# Editing a minibinder against a bacterial DUF1963 protein

The binder covers a stretch of target surface that runs from an acidic helix, with a cysteine and an isoleucine among its charges, to loops rich in aromatic side chains. The target is a bacterial DUF1963 domain-containing protein, and the binder is an 82-residue minibinder that lays its first helix along this stretch. All structures and changes in binding here are computed, not measured.

Target sequence: MDEIIKEKSDFLKEKIKEIKEKIVRPCTEFETKNFDYDDENKVSWIGRVFLCKENEVEERPKDDKGETMYPLAQFYLSNLPYIPEALKKFEYITVFMGEDFPEYNEENEGVSKNGDGWLLRTYTKDDVLVKNEYLRDDKFCPKAYPLEAKFHAEDYPVWDGGGLDEDLEIEICDLEEEFDDEVSYYQDIGNDHTYLHKFGGYPSYCQPGLGLEVEKGYNFVFQISSDDVAQYNVVDSGSLMFFYNENEDKWMMYYDFY

Starting binder: MTEEERLKIYERAFKLLYIDAKHEIEGVEFKKEKPGKGPPVDPEPEEILELMEKYENGELDLLEVIEEIFKKYKDKLLKFLR

Folding the sequences together gives this model.
Amino acid sequence: MDEIIKEKSDFLKEKIKEIKEKIVRPCTEFETKNFDYDDENKVSWIGRVFLCKENEVEERPKDDKGETMYPLAQFYLSNLPYIPEALKKFEYITVFMGEDFPEYNEENEGVSKNGDGWLLRTYTKDDVLVKNEYLRDDKFCPKAYPLEAKFHAEDYPVWDGGGLDEDLEIEICDLEEEFDDEVSYYQDIGNDHTYLHKFGGYPSYCQPGLGLEVEKGYNFVFQISSDDVAQYNVVDSGSLMFFYNENEDKWMMYYDFY
Amino acid sequence: MTEEERLKIYERAFKLLYIDAKHEIEGVEFKKEKPGKGPPVDPEPEEILELMEKYENGELDLLEVIEEIFKKYKDKLLKFLR
Repeated sequence: MDEIIKEKSDFLKEKIKEIKEKIVRPCTEFETKNFDYDDENKVSWIGRVFLCKENEVEERPKDDKGETMYPLAQFYLSNLPYIPEALKKFEYITVFMGEDFPEYNEENEGVSKNGDGWLLRTYTKDDVLVKNEYLRDDKFCPKAYPLEAKFHAEDYPVWDGGGLDEDLEIEICDLEEEFDDEVSYYQDIGNDHTYLHKFGGYPSYCQPGLGLEVEKGYNFVFQISSDDVAQYNVVDSGSLMFFYNENEDKWMMYYDFY
Repeated sequence: MTEEERLKIYERAFKLLYIDAKHEIEGVEFKKEKPGKGPPVDPEPEEILELMEKYENGELDLLEVIEEIFKKYKDKLLKFLR
């Protein structure tokens, strides 16, 4: 058998490299587990929130409709190996979720604004924070765990996740047709993706995705995923995907599931 | 445009639709390798894989295949006719 036929051609190798360089994104992924740390304030958490401003001290916050919000996650950003540029001004992000996820209907297509069934707060290094352990409820909160941050150098979009424009999708399919079974997207191009809680990378869409920008100026920045260790389930193993508009300092969330 | 040219355009679109279908199935297996993933998404296009087999075996010609595709997969086919 010809060894040249068993190896990808120089053209195919170069084309794959060009596509991968176009689409690769770094991220920070989180492992949910107990580990040794010195200061709980300088660790990210699922299932608890305990930092806020003095004027935010209360048992549980409420959303814009007056519904009770429960602690979901607290992220310490300053020591993460990677975060999106738009988030570098923040030291902490805290997230609360209502008893139910926001309504999912044809008009909103699963997209909701901050304060609509969830609550997201940001803090800079200049903010003076106090400890206030927001009251958990085991019925609505994940189990509390620290999150161990790790660098993930190469995150690629899932095929129908909207991270590839249509012209690039067609180009990839044409390449695979021309070279038959010698190249495939998940083996050779988009051959890594993390579904964990993460900052950066690509959203882990379960359904045909909304792309990287759910509305003009709102770009994907982080996600909170279903988590077997913390016993957290986004309906049916889905993810909460958060999009940030840096110019307006506003947030949107999209969620989907299997 | 000649009829032959039109058929070539449709055949290309069918082949790309088949590759797209394979990616969905491979994505299911890819997801299974990751911790914390939910259940796999059912492979949407098993019917497209079957149509390709019938086309390759000569059971169906291209026009017959395209007719079947238009019944359920018209929007995906049109994507690849661009």

Every edit is made to the binder, and every residue numbered above 82 belongs to the target.

## Round 1: E26F

Binder residue E26, in helix 1, only grazes the target's S184 and Y186. The E26F variant is compared with the starting design, and its predicted binding is far worse.

No reliable bound arrangement emerges. The ring may be a poor substitute for a charged side chain here, but such faint contacts do not explain so large a loss. The edit is dropped.

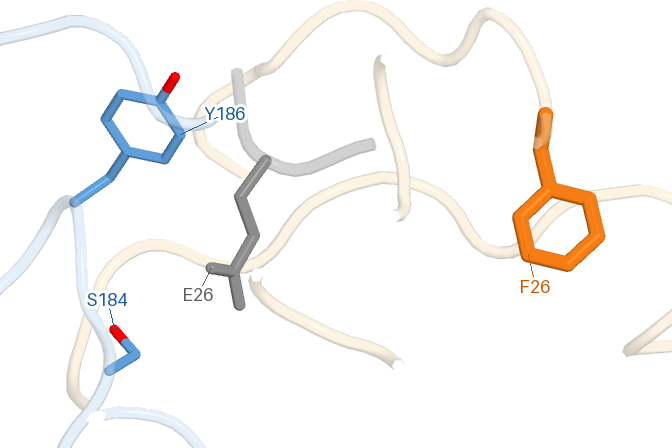
E26F laid onto the earlier pose, with the old side chain gray, the new one orange, and target residues S184 and Y186 blue. These views use one predicted model apiece and draw its polar contacts as dashes; some don't hold up in repeat predictions, and the text doesn't count them.

## Round 2: F80V

F80, in helix 3, rests against I170 and C173 on the target's acidic helix. After F80V, the binder is predicted to hold the target more loosely than the starting design does.

Valine makes no lasting contact, and the nearby salt bridges from K79 to E169 and from R82 to D167 disappear. It is probably too short to reach this nonpolar patch, so F80 stays.

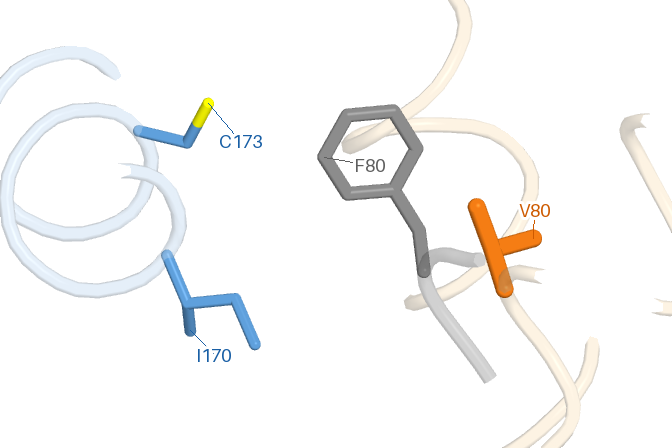
F80V beside target residues I170 and C173.

## Round 3: K15Y

K15, in helix 1, lies against the target's E177 and forms a salt bridge with it. With K15Y, the binder's predicted hold loosens sharply.

The variant cannot be placed on the target with confidence. One possibility is that a bulky ring fits badly where a flexible chain lay. Lysine is kept.

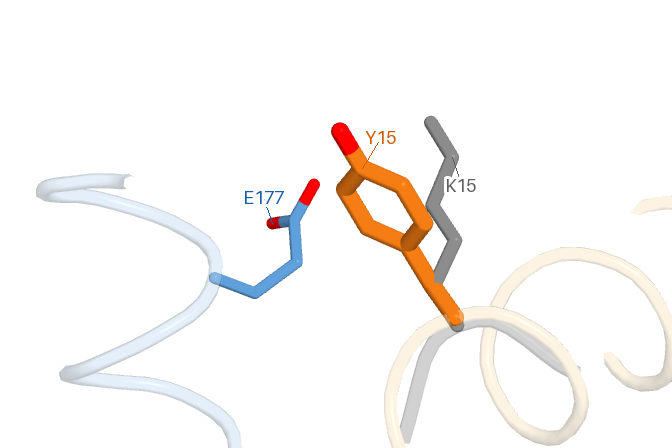
K15Y laid onto the earlier pose, beside target residue E177.

## Round 4: E26G

E26G removes the side chain that brushes the target's S184 and Y186. Set against the starting design, the variant is predicted to bind far worse.

Again there is no dependable complex to inspect. Glycine may weaken the helix, but a large ring also fares badly, which suggests that glutamate contributes something its contacts do not show. E26 remains.

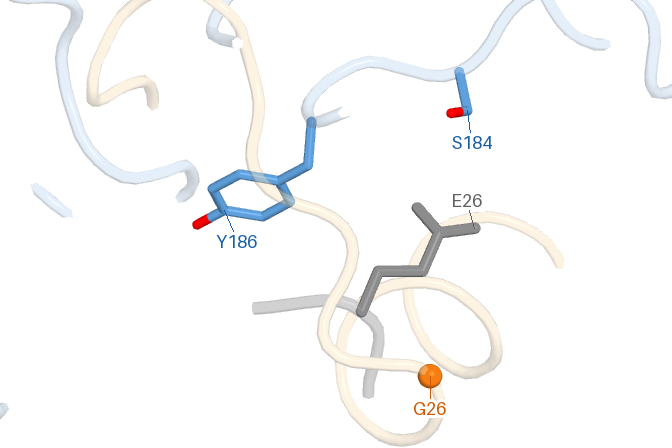
E26G laid onto the earlier pose, near target residues S184 and Y186.

## Round 5: I19S

I19, in helix 1, nestles among the target's C173, E176 and E177. After I19S, the modelled binder grips more loosely than the starting design.

Serine still touches C173 and hydrogen-bonds to E176, but no longer packs against either glutamate. The new bond apparently cannot repay the lost nonpolar surface, and the edit is discarded.

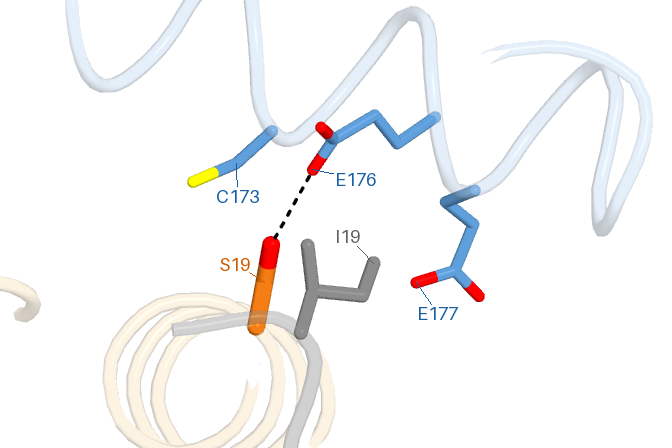
I19S among target residues C173, E176 and E177.

## Round 6: G38S

G38, in the loop after helix 1, just skims the target's S237. With G38S, the predicted hold is essentially unchanged.

Serine finds no stable partner on the target, which probably explains why it matters so little. The starting design is still the best design so far.

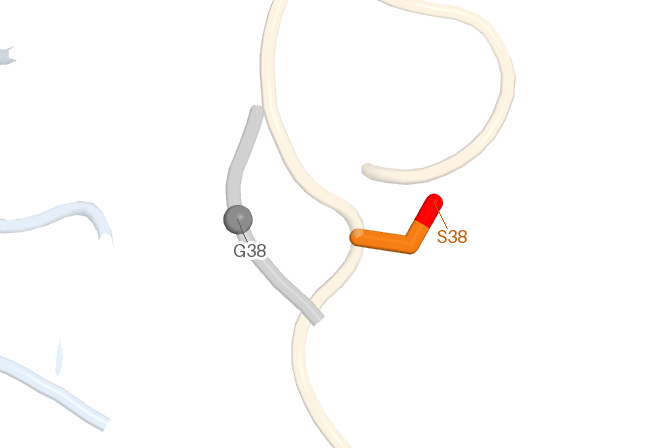
G38S with the old binder laid onto the new pose and no target residue close enough to draw.

## Round 7: K31R

K31, in helix 1, lies against the target's Y195 and Y258 and hydrogen-bonds to the latter. The K31R variant is weighed against the best design so far, and its computed binding is better.

Arginine keeps the Y195 contact but not those with Y258, so the contacts do not explain the gain. Its flat, charged tip may suit these loops, which offer both aromatic rings and backbone oxygens. K31R is carried forward.

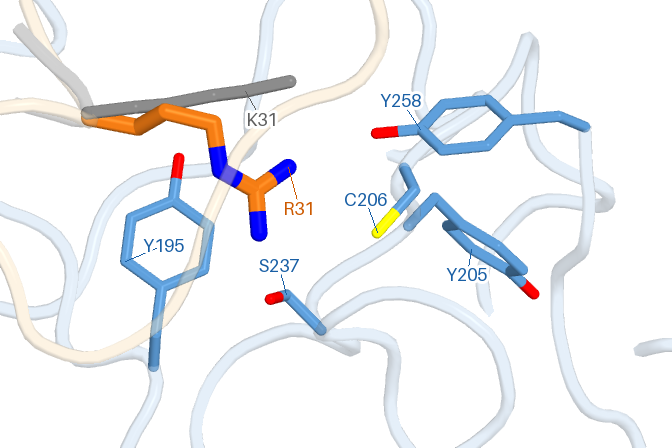
K31R with target residues Y195, Y205, C206, S237 and Y258.

## Round 8: H23R

H23, in helix 1, fits against the target's W159, E176 and Y185, hydrogen-bonding to the first two. After H23R, the binder is expected to hold on more loosely than the K31R design does.

Arginine touches the same residues but trades the hydrogen bonds for a salt bridge with E176. Farther along, the binder's P39 and P40 lose contact with Y258. The compact histidine ring probably fits this site better, and it stays.

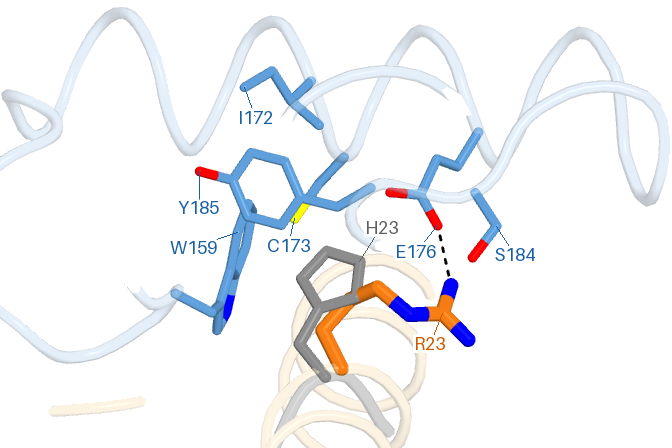
H23R with target residues W159, E176 and Y185.

## Round 9: L16V

L16, in helix 1, spans the target's C173, D174 and E177. With L16V, the modelled hold loosens.

Valine reaches only C173, and the binder's F80 loses its own contact with that cysteine. Valine's shorter, beta-branched shape seems a poorer match for the surface, so L16 is retained.

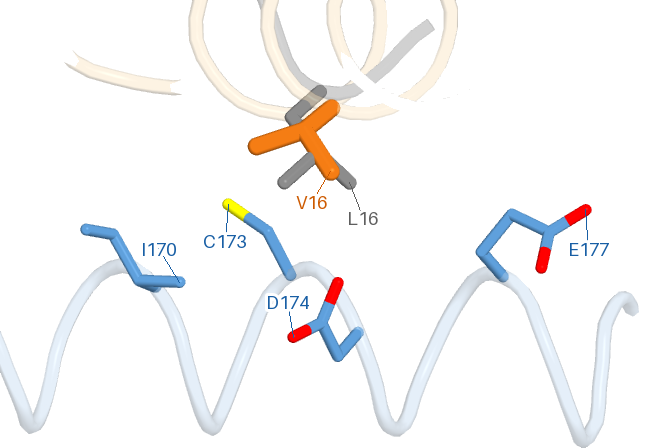
L16V beside target residues I170, C173, D174 and E177.

## Round 10: F30L

F30, in helix 1, covers the target's Y186, N191, D192 and H193. The F30L variant is compared with the best design so far, and its predicted binding is about equivalent.

Leucine keeps only the Y186 contact. Meanwhile E26 settles against Y186, and R31 hydrogen-bonds to the backbone of C206, which may offset the loss. The edit is not adopted.

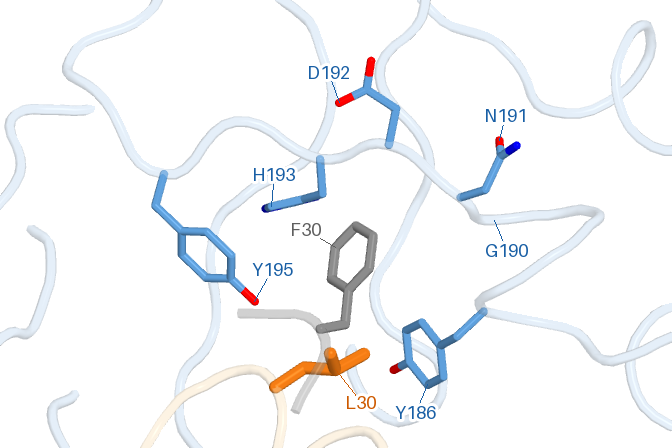
F30L with target residues Y186, N191, D192 and H193.

## Round 11: I19L

I19L moves a branch on the side chain that sits among the target's C173, E176 and E177. After this edit, the binder is predicted to hold on more loosely than the best design so far.

Leucine touches the same residues, but the neighboring L16 loses D174 and E177. Isoleucine's shape may be what lets both side chains seat together. I19 stays.

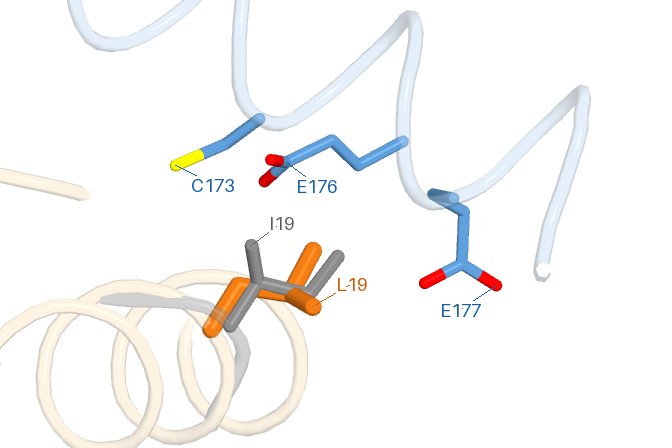
I19L among target residues C173, E176 and E177.

## Round 12: P35N

P35, at the end of helix 1, leans on the target's L196. With P35N, the predicted hold tightens greatly.

Asparagine lies against Y195 and hydrogen-bonds to Y258. R31 shifts from Y195 to Y258 and bonds to the backbone of C206, while E26 gains contact with Y186 and K34 loses its salt bridge with D192. Proline restricts the backbone and lacks an amide hydrogen, so replacing it plausibly lets this end of the helix settle against the target's loops. P35N joins K31R in the best design so far.

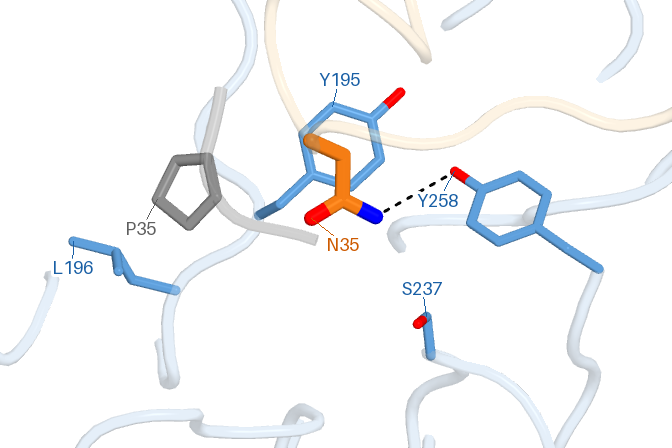
P35N with target residues Y195, L196, S237 and Y258.

## Round 13: K15E

K15 now rests against the target's E177 without a salt bridge, and K15E reverses its charge. Set against the best design so far, the variant has about the same computed binding.

The new glutamate sits near the like charge of E177 at no evident cost. This suggests that tyrosine's trouble in round 3 comes from its ring more than from the missing positive charge. K15 is left in place.

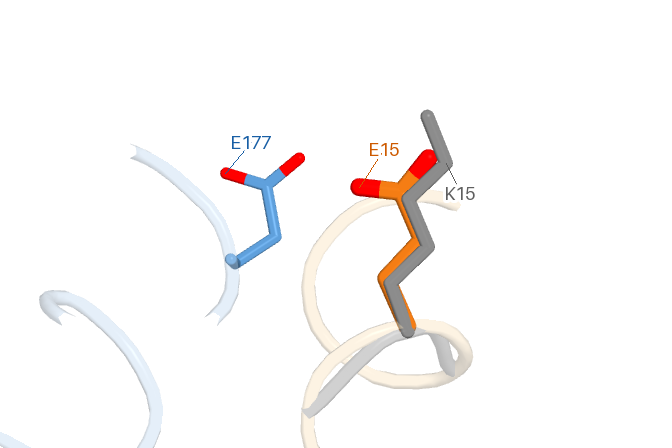
K15E beside target residue E177.

## Round 14: L16M

L16M puts an unbranched chain where leucine meets the target's C173, D174 and E177. After the edit, the modelled binder holds on more loosely than the best design so far.

Methionine keeps C173 and D174 but exchanges E177 for I170. Valine also loses E177, so leucine's particular shape and reach seem to matter. The edit is set aside.

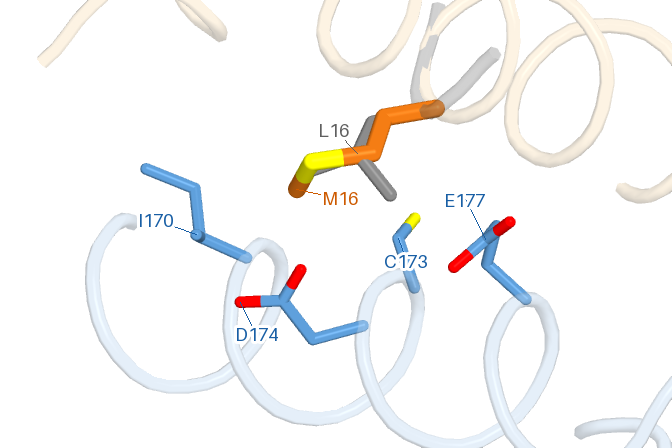
L16M beside target residues I170, C173, D174 and E177.

## Round 15: N35I

N35 touches the target's Y195 and hydrogen-bonds to Y258. With N35I, the predicted hold stays about the same.

Isoleucine keeps the Y195 contact without the hydrogen bond. R31 loses its contact with V158 and its bond to C206, while K34 regains its salt bridge with D192. The gain in round 12 therefore probably owes more to removing proline and reaching Y195 than to asparagine's hydrogen bond. N35 is kept.

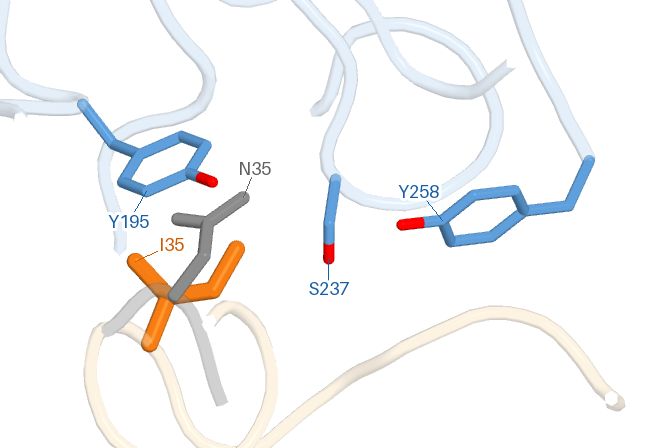
N35I with target residues Y195, S237 and Y258.

## What this target wants from a binder

The best design overall carries K31R and P35N, and it is predicted to bind far better than the start.

Final binder: MTEEERLKIYERAFKLLYIDAKHEIEGVEFRKEKNGKGPPVDPEPEEILELMEKYENGELDLLEVIEEIFKKYKDKLLKFLR

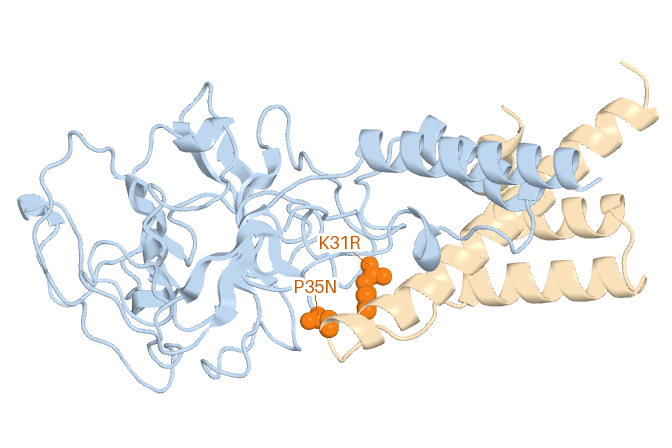
The whole final complex, with the target pale blue, the binder pale orange, and the side chains changed by K31R and P35N as orange spheres.

Along the target's acidic helix, the predictions favor closely fitted nonpolar side chains around C173: leucine at binder position 16, isoleucine at 19 and phenylalanine at 80. Smaller replacements weaken predicted binding at all three, as do similarly sized ones at 16 and 19. Beside them, histidine is preferred to arginine at 23. The binder's R12, K79 and R82 ring this patch with salt bridges, though no edit tests them.

At the target's aromatic loops, the predictions favor arginine at 31 and a replacement for proline at 35 that reaches Y195, with asparagine and isoleucine serving about equally. In the final model, R31 touches V158, C206 and Y258, forms a salt bridge with D160, and hydrogen-bonds to the backbone of Y205 and C206.

The predictions tolerate glutamate at 15, leucine at 30 and serine at 38. They argue most strongly against tyrosine at 15 and against phenylalanine or glycine at 26, where glutamate is favored even though it touches little of the target.